# Designing a minibinder for a SocA-like Panacea domain

The target is an antitoxin SocA-like Panacea domain-containing protein from Kosmotoga pacifica, possibly a single domain of it.

Target sequence: MVSNAIKNEELILNVLKLAGPITKTKLVKLLFLIDNEASAKINKKISSFAYVKYFYGPYPPELEDILSYLSAKGIIHYNENISCNGRRYYLISIDSPEYQKRGEMANIFSEKEEQIIRSIVNKYKDKSLEDILESVYALDSVEKATFGADIL

Starting binder, 67 residues: NMISELIDKLERRLETLLAEMERLAKDPGSKKNRAKIKKLYPEFEEIFKEFQAALKLSFKIRRIIRQ

Modelled complex:
Amino acid sequence: MVSNAIKNEELILNVLKLAGPITKTKLVKLLFLIDNEASAKINKKISSFAYVKYFYGPYPPELEDILSYLSAKGIIHYNENISCNGRRYYLISIDSPEYQKRGEMANIFSEKEEQIIRSIVNKYKDKSLEDILESVYALDSVEKATFGADIL
Amino acid sequence: NMISELIDKLERRLETLLAEMERLAKDPGSKKNRAKIKKLYPEFEEIFKEFQAALKLSFKIRRIIRQ
């Protein structure tokens, strides 16, 4: 019923709503962990993303276009920050009050899909990127994949 | 630290090799380009293995230090 493009957008927005401001890299890993859990529990991904083995594990090439679209529409914002070691990085957050107040996933996601999204985000949202990467690399499908191979 | 520096060095080398192979792949009918890719790809794979090993070691070290 809902198009793949709309479902992918809504997944990104709900992850950002639940996690708060996060880096793009952390967003990528949360999306992968959600889809991996869905594959295990309900035999299908929640998103239609392809995940490709890149330098730091699975990466969905489609993500850039969706984030650019959401930013151009003023729905998300990139906030520049400085790390402890002086490096600049960007946090992605939801700017639109409409999306900040949206509490219902029911029109887009099944009850099982919603449970998986909430469970994974709550489990990982406060972990460092390095801890998340370690968890992602602990998966044989990720660790053993050759560069450029599809994962999941 | 030294493991972080190694990871950064290997990443830059991988980025360079990947960019060169992608540039050559823009003309896949070129026999010269295909030959160059065939020389570069084994080097890329070897460096990628080293990069992954360094990254996994950094996970182990970080976990130990944090305990």

The site includes the target's loop from Lys53 to Tyr56, a helical stretch from Glu130 to Tyr137, and nearby Glu143 and Phe147. Two binder helices face it. All structures and outcomes here are computed predictions, not measurements. Each candidate makes changes to the best binder so far, called the working design.

## Candidate 1

Are leucine 14 to phenylalanine and arginine 66 to lysine a predicted gain, loss or wash?

Result: A large loss. Phe14, on the first helix, reaches the target's Phe147 as well as Phe55, but binder residues Glu15, Leu18 and Phe44 lose packing. Lys66 keeps the salt bridge to the target's Asp131.

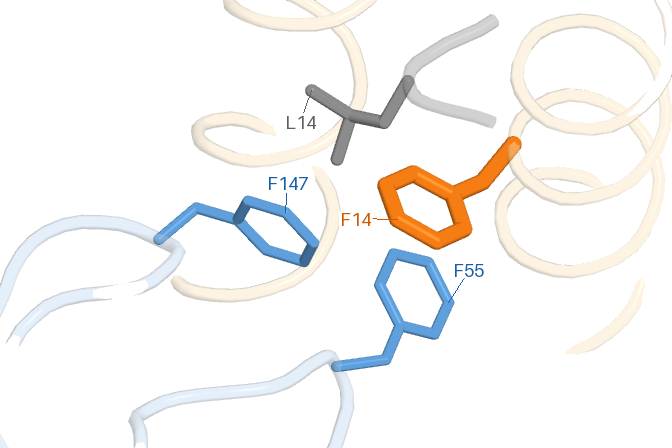
Leucine 14 to phenylalanine beside Phe55 and Phe147, with the old side chain gray, the new orange and target residues blue. Throughout, dashed lines are the polar contacts of just the one model drawn; only those that persist from model to model count as bonds in the text.

## Candidate 2

Does phenylalanine 51 to leucine leave predicted binding better or worse?

Result: Far worse. The original ring, on the second helix, rests against the target's Phe55 and Tyr56. Leucine may be too small to replace it, though the model cannot place this candidate reliably.

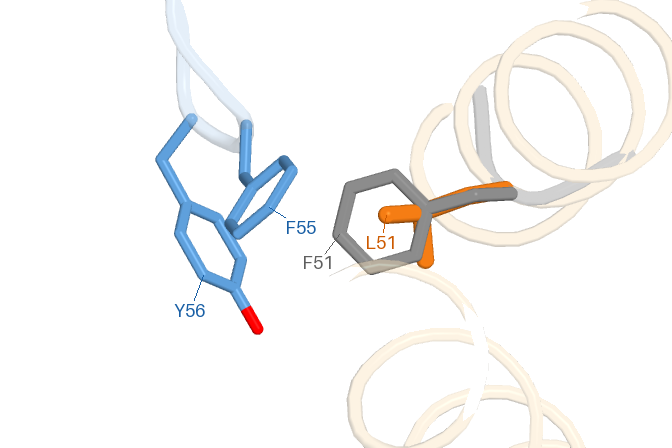
Phenylalanine 51 to leucine, overlaid on the earlier pose near target Phe55 and Tyr56.

## Candidate 3

Do glutamate 11 to leucine and arginine 63 to glutamine make a better or worse predicted binder?

Result: Neither; it stays comparable and is not adopted. Leu11 gives up a hydrogen bond to the target's Tyr56 but adds packing against Phe55. Gln63 replaces a salt bridge to the target's Glu134 with a hydrogen bond and packing. These trades may balance.

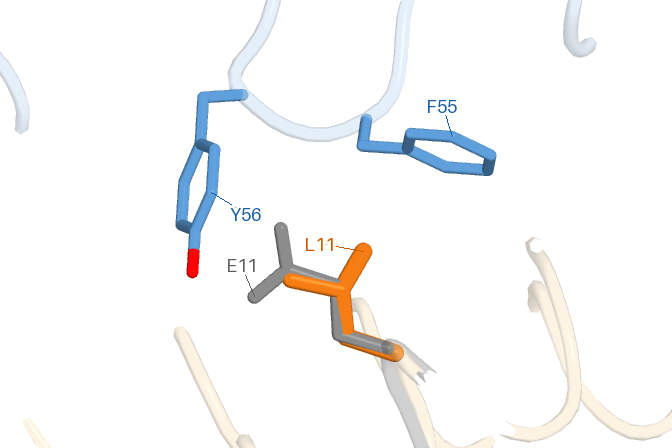
Glutamate 11 to leucine beside target Phe55 and Tyr56.

## Candidate 4

Any predicted binding penalty from arginine 66 to isoleucine?

Result: Yes, a heavy one, and the binding position becomes uncertain. Near the end of the second helix, arginine pairs with the target's Asp131, which uncharged isoleucine cannot do.

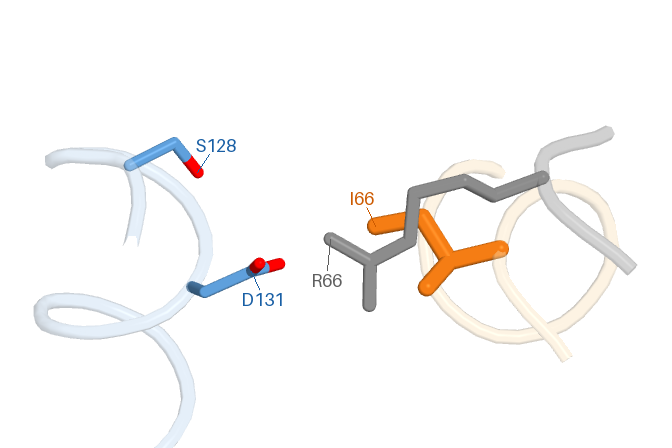
Arginine 66 to isoleucine, overlaid on the earlier pose near target Ser128 and Asp131.

## Candidate 5

Do leucine 14 to arginine and phenylalanine 44 to tyrosine improve predicted binding?

Result: No, a large regression, with no dependable model of the complex. Both original residues touch the target's Phe55, and Phe44 also meets Phe147. A charge or a hydroxyl may be costly to bury there.

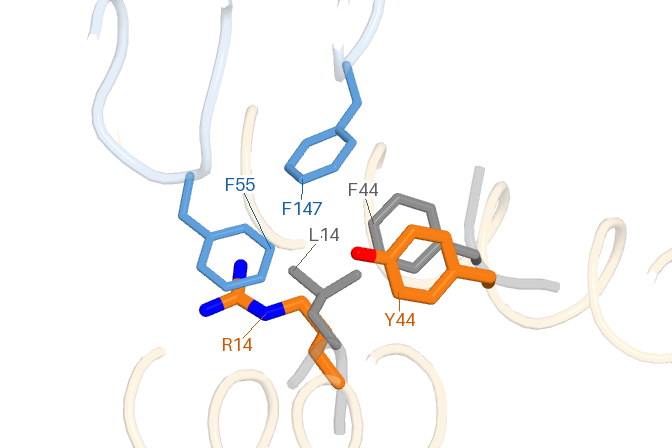
Leucine 14 to arginine and phenylalanine 44 to tyrosine, overlaid on the earlier pose near target Phe55 and Phe147.

## Candidate 6

Phenylalanine 48 to tryptophan with glutamine 52 to phenylalanine: predicted gain, loss or wash?

Result: A large loss. Phe48 originally nestles against the target's Lys53, Phe55 and Phe147, while Gln52 hydrogen-bonds to Lys53. Crowding or the missing bond could be responsible, but the new pose is too uncertain to tell.

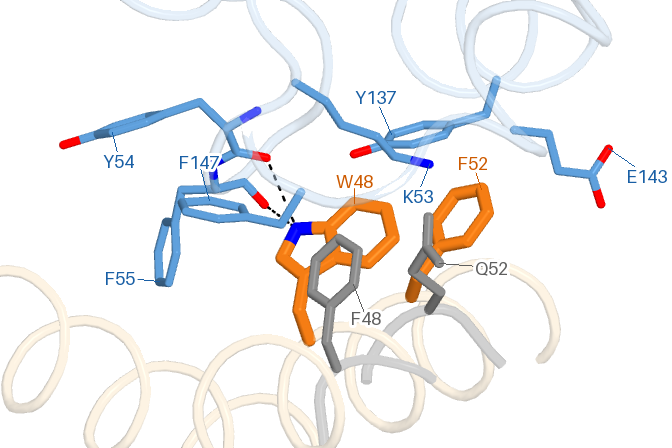
Phenylalanine 48 to tryptophan and glutamine 52 to phenylalanine, with target residues including Lys53, Phe55 and Phe147.

## Candidate 7

Is binding expected to be better or worse with leucine 18 to phenylalanine?

Result: Far worse, and no convincing arrangement emerges. Leu18, on the first helix, fits against the target's Tyr54 and Phe147, where a rigid ring may lack room.

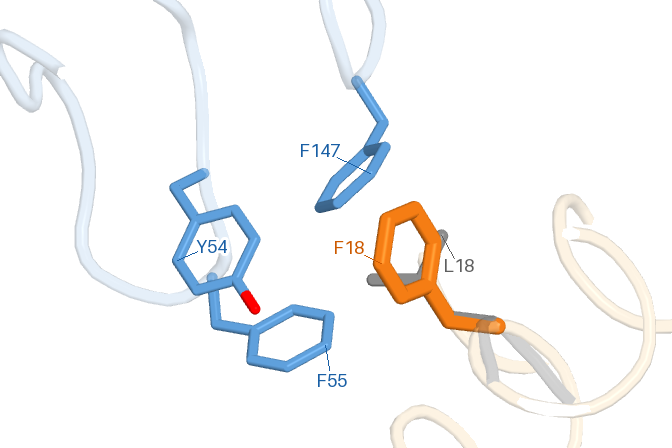
Leucine 18 to phenylalanine, overlaid on the earlier pose near target Tyr54, Phe55 and Phe147.

## Candidate 8

Does leucine 14 to phenylalanine alone make a better or worse predicted binder?

Result: A worse binder. As in candidate 1, the ring gains the target's Phe147 and the binder's Gln52 gains hydrogen bonds, yet neighboring packing is lost. The bulk probably displaces useful contacts. The steeper fall in candidate 1 suggests that lysine 66 adds a cost despite keeping its salt bridge.

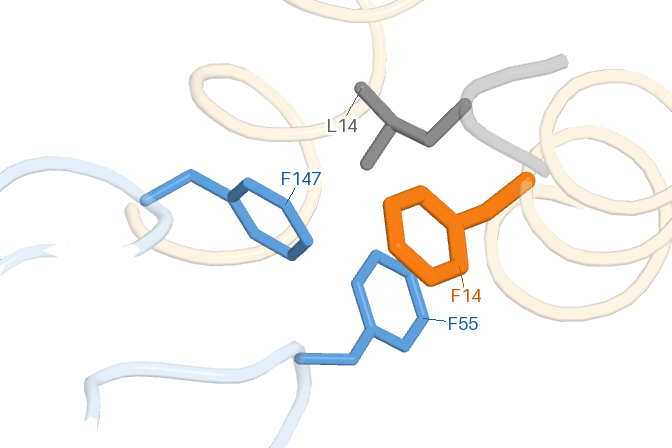
Leucine 14 to phenylalanine beside target Phe55 and Phe147.

## Candidate 9

Does leucine 18 to tyrosine carry a predicted penalty?

Result: Yes, a severe one, again without a trustworthy pose. Both aromatic replacements fare badly, suggesting that the space by the target's Tyr54 and Phe147 suits leucine's smaller shape.

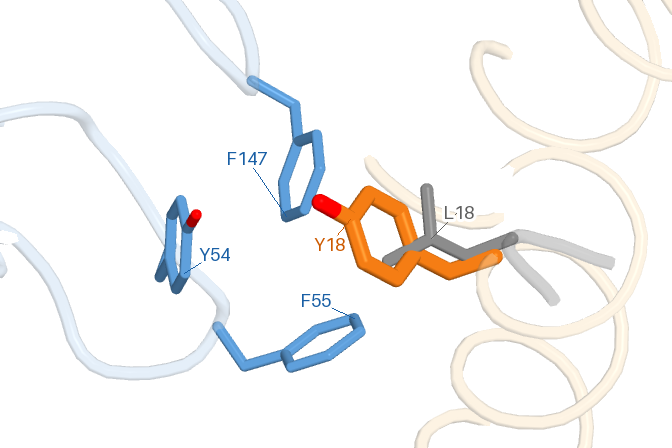
Leucine 18 to tyrosine near target Tyr54, Phe55 and Phe147.

## Candidate 10

Do phenylalanine 48 to isoleucine and arginine 63 to histidine represent a predicted improvement?

Result: No, a large regression, and the docking is unresolved. The changes remove a ring from the target's aromatic patch and the arginine that pairs with its Glu134. Candidate 3 tolerates losing that arginine, which casts suspicion on position 48 without isolating it.

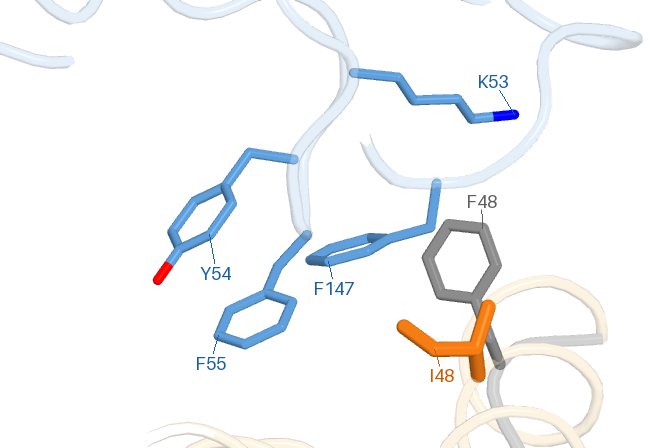
Phenylalanine 48 to isoleucine near target Lys53, Tyr54, Phe55 and Phe147.

## Candidate 11

Is glutamate 22 to isoleucine a predicted gain, loss or wash?

Result: A gain, and this becomes the working design. Neither side chain at this first-helix position touches the target consistently, so the contacts do not explain the benefit.

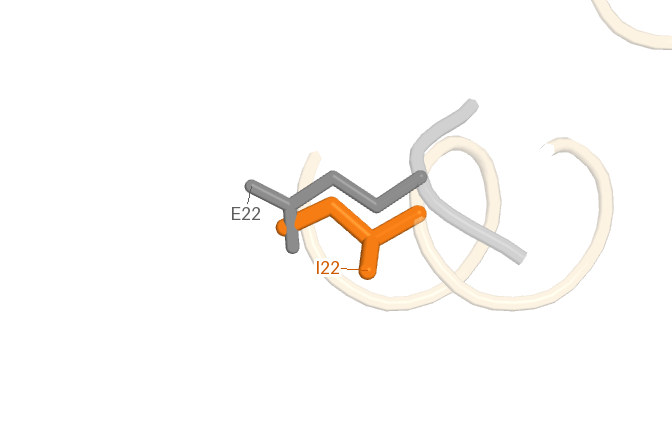
Glutamate 22 to isoleucine, with no target residue close enough to draw.

## Candidate 12

Do phenylalanine 51 to methionine and arginine 66 to methionine leave predicted binding better or worse?

Result: Worse. Met51 still meets the target's Phe55 and Tyr56. Met66 loses the salt bridges that arginine makes to the target's Asp131 and Glu134 in the working design. That is a plausible cause, though losing the ring may also matter.

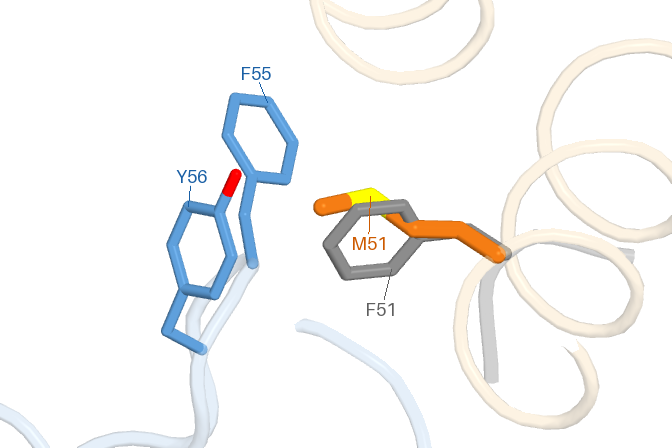
Phenylalanine 51 to methionine beside target Phe55 and Tyr56.

## Candidate 13

Would aspartate 8 to asparagine and lysine 56 to asparagine yield a better or worse predicted binder?

Result: A worse binder. Asn8 only grazes the target's Arg87, formerly a salt-bridge partner. Asn56 keeps just a hydrogen bond to the target's Glu143, and the binder's Leu55 loses touch with target Tyr137. Either lost charge pair could contribute.

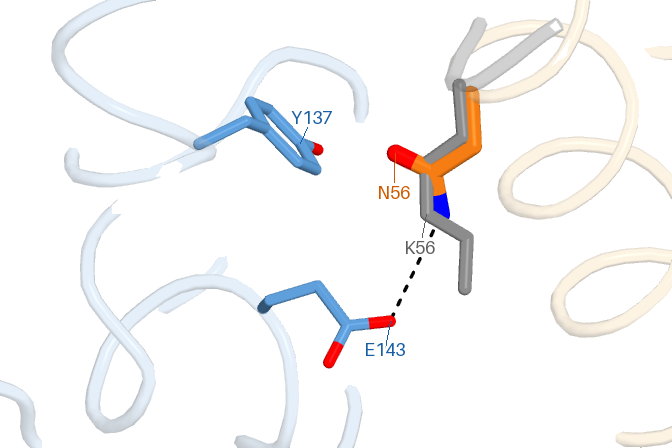
Lysine 56 to asparagine near target Tyr137 and Glu143.

## Candidate 14

Any predicted penalty from glutamate 15 to arginine and tyrosine 41 to arginine?

Result: None; they bring a bonus, and both enter the working design. Arg15 lies against the target's Phe55, as glutamate did, and position 41 has no lasting target contact before or after. Added positive charge might suit this acidic site, but no new contact accounts for the gain.

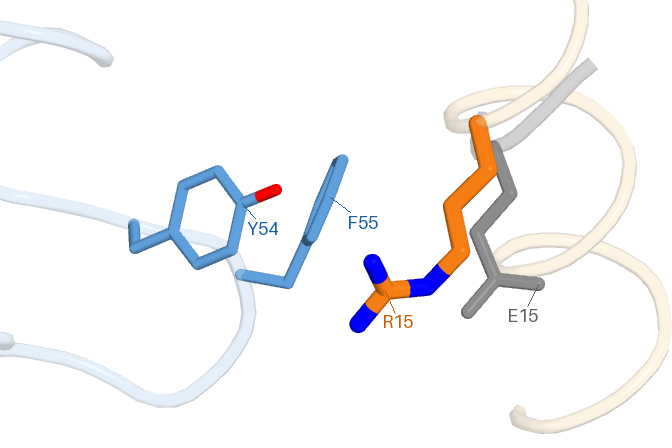
Glutamate 15 to arginine beside target Tyr54 and Phe55.

## Candidate 15

Do glutamine 52 to aspartate and phenylalanine 59 to methionine improve predicted binding?

Result: Yes, an improvement, and both are carried forward. Asp52 turns a hydrogen bond with the target's Lys53 into a salt bridge. Flexible Met59 preserves packing against the target's Leu133, Glu134 and Tyr137. The binder's Arg62 and Arg66 take over that glutamate from Arg63, and Lys56 gains a hydrogen bond to the backbone of target Glu143. Better charge pairing may explain the gain, which cannot be assigned to either change alone.

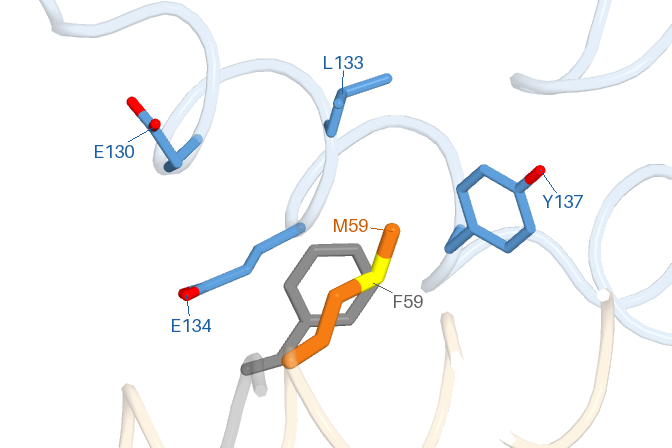
Phenylalanine 59 to methionine beside target Glu130, Leu133, Glu134 and Tyr137.

## Candidate 16

Arginine 15 to lysine with phenylalanine 44 to leucine: predicted gain, loss or wash?

Result: A large loss. Lys15 still touches the target's Phe55, whereas Leu44 loses it and retains only Phe147. The smaller side chain may leave a gap, although lysine could share the blame.

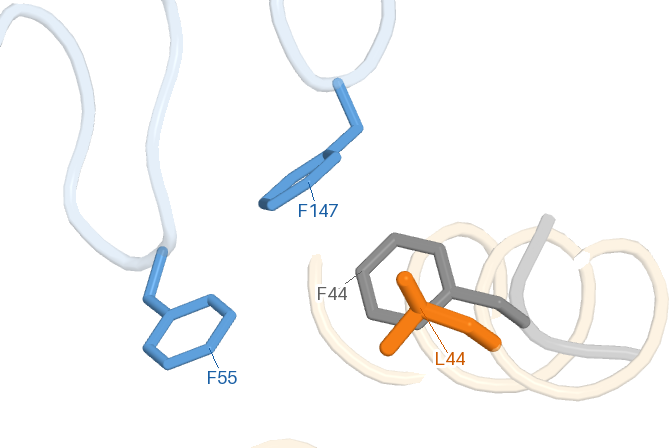
Phenylalanine 44 to leucine near target Phe55 and Phe147.

## Candidate 17

Is predicted binding better or worse with glutamate 11 to glutamine and arginine 66 to methionine?

Result: Worse. Gln11 preserves the hydrogen bond and packing with the target's Tyr56. Met66 again gives up the target's Asp131 and Glu134, making it the likelier cause.

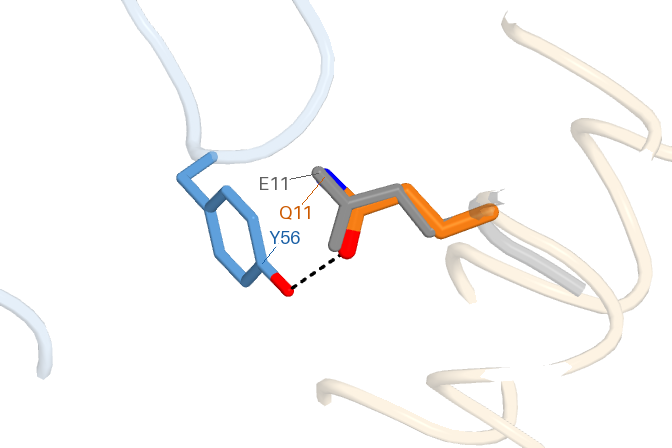
Glutamate 11 to glutamine beside target Tyr56.

## Candidate 18

Do phenylalanine 44 to methionine and leucine 55 to tyrosine make a better or worse predicted binder?

Result: A worse binder. Met44, like leucine, keeps the target's Phe147 but misses Phe55. Tyr55 retains the target's Tyr56 and Tyr137, while the binder's Met59 loses target Leu133, perhaps nudged by the larger ring.

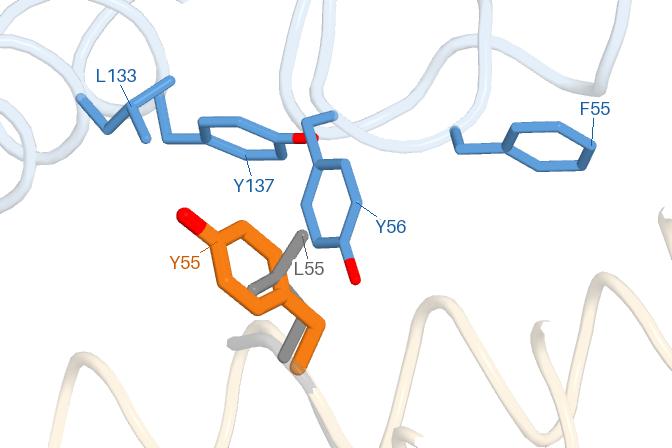
Leucine 55 to tyrosine near target Phe55, Tyr56, Leu133 and Tyr137.

## The final design

The best design is candidate 15, which combines Arg15, Ile22, Arg41, Asp52 and Met59. It is predicted to bind far better than the starting binder, and its interface is modelled with confidence.

Final sequence: NMISELIDKLERRLRTLLAEMIRLAKDPGSKKNRAKIKKLRPEFEEIFKEFDAALKLSMKIRRIIRQ

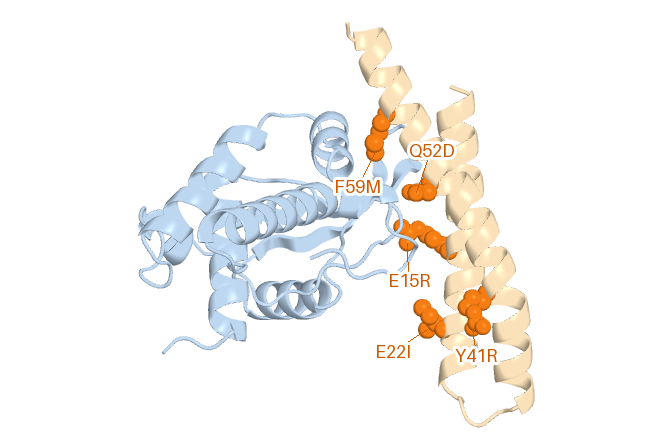
The final complex, with the target pale blue, the binder pale orange and side chains that differ from the start as orange spheres.

## What the predictions favor

The target's Tyr54, Phe55, Tyr56 and Phe147 appear to want closely fitted hydrophobic partners: leucine at binder positions 14 and 18, and phenylalanine at 44, 48 and 51. Binder Leu55 and Met59 extend this packing to the target's Tyr137 and Leu133. Position 11 seems more forgiving, meeting target Tyr56 with either a polar or a nonpolar side chain.

Around this core, the predictions favor complementary charges: binder Asp52 for target Lys53, Lys56 for Glu143, and Arg62 and Arg66 for Asp131 and Glu134. They also favor isoleucine at binder position 22 and the arginines at 15 and 41 taken together, for reasons the contacts leave open.

The changes to avoid are rings at binder positions 14 and 18, leucine at 51 and loss of arginine at 66. Replacing Phe44, Phe48, Leu55 or Lys56 also looks risky, though those changes appear only in pairs.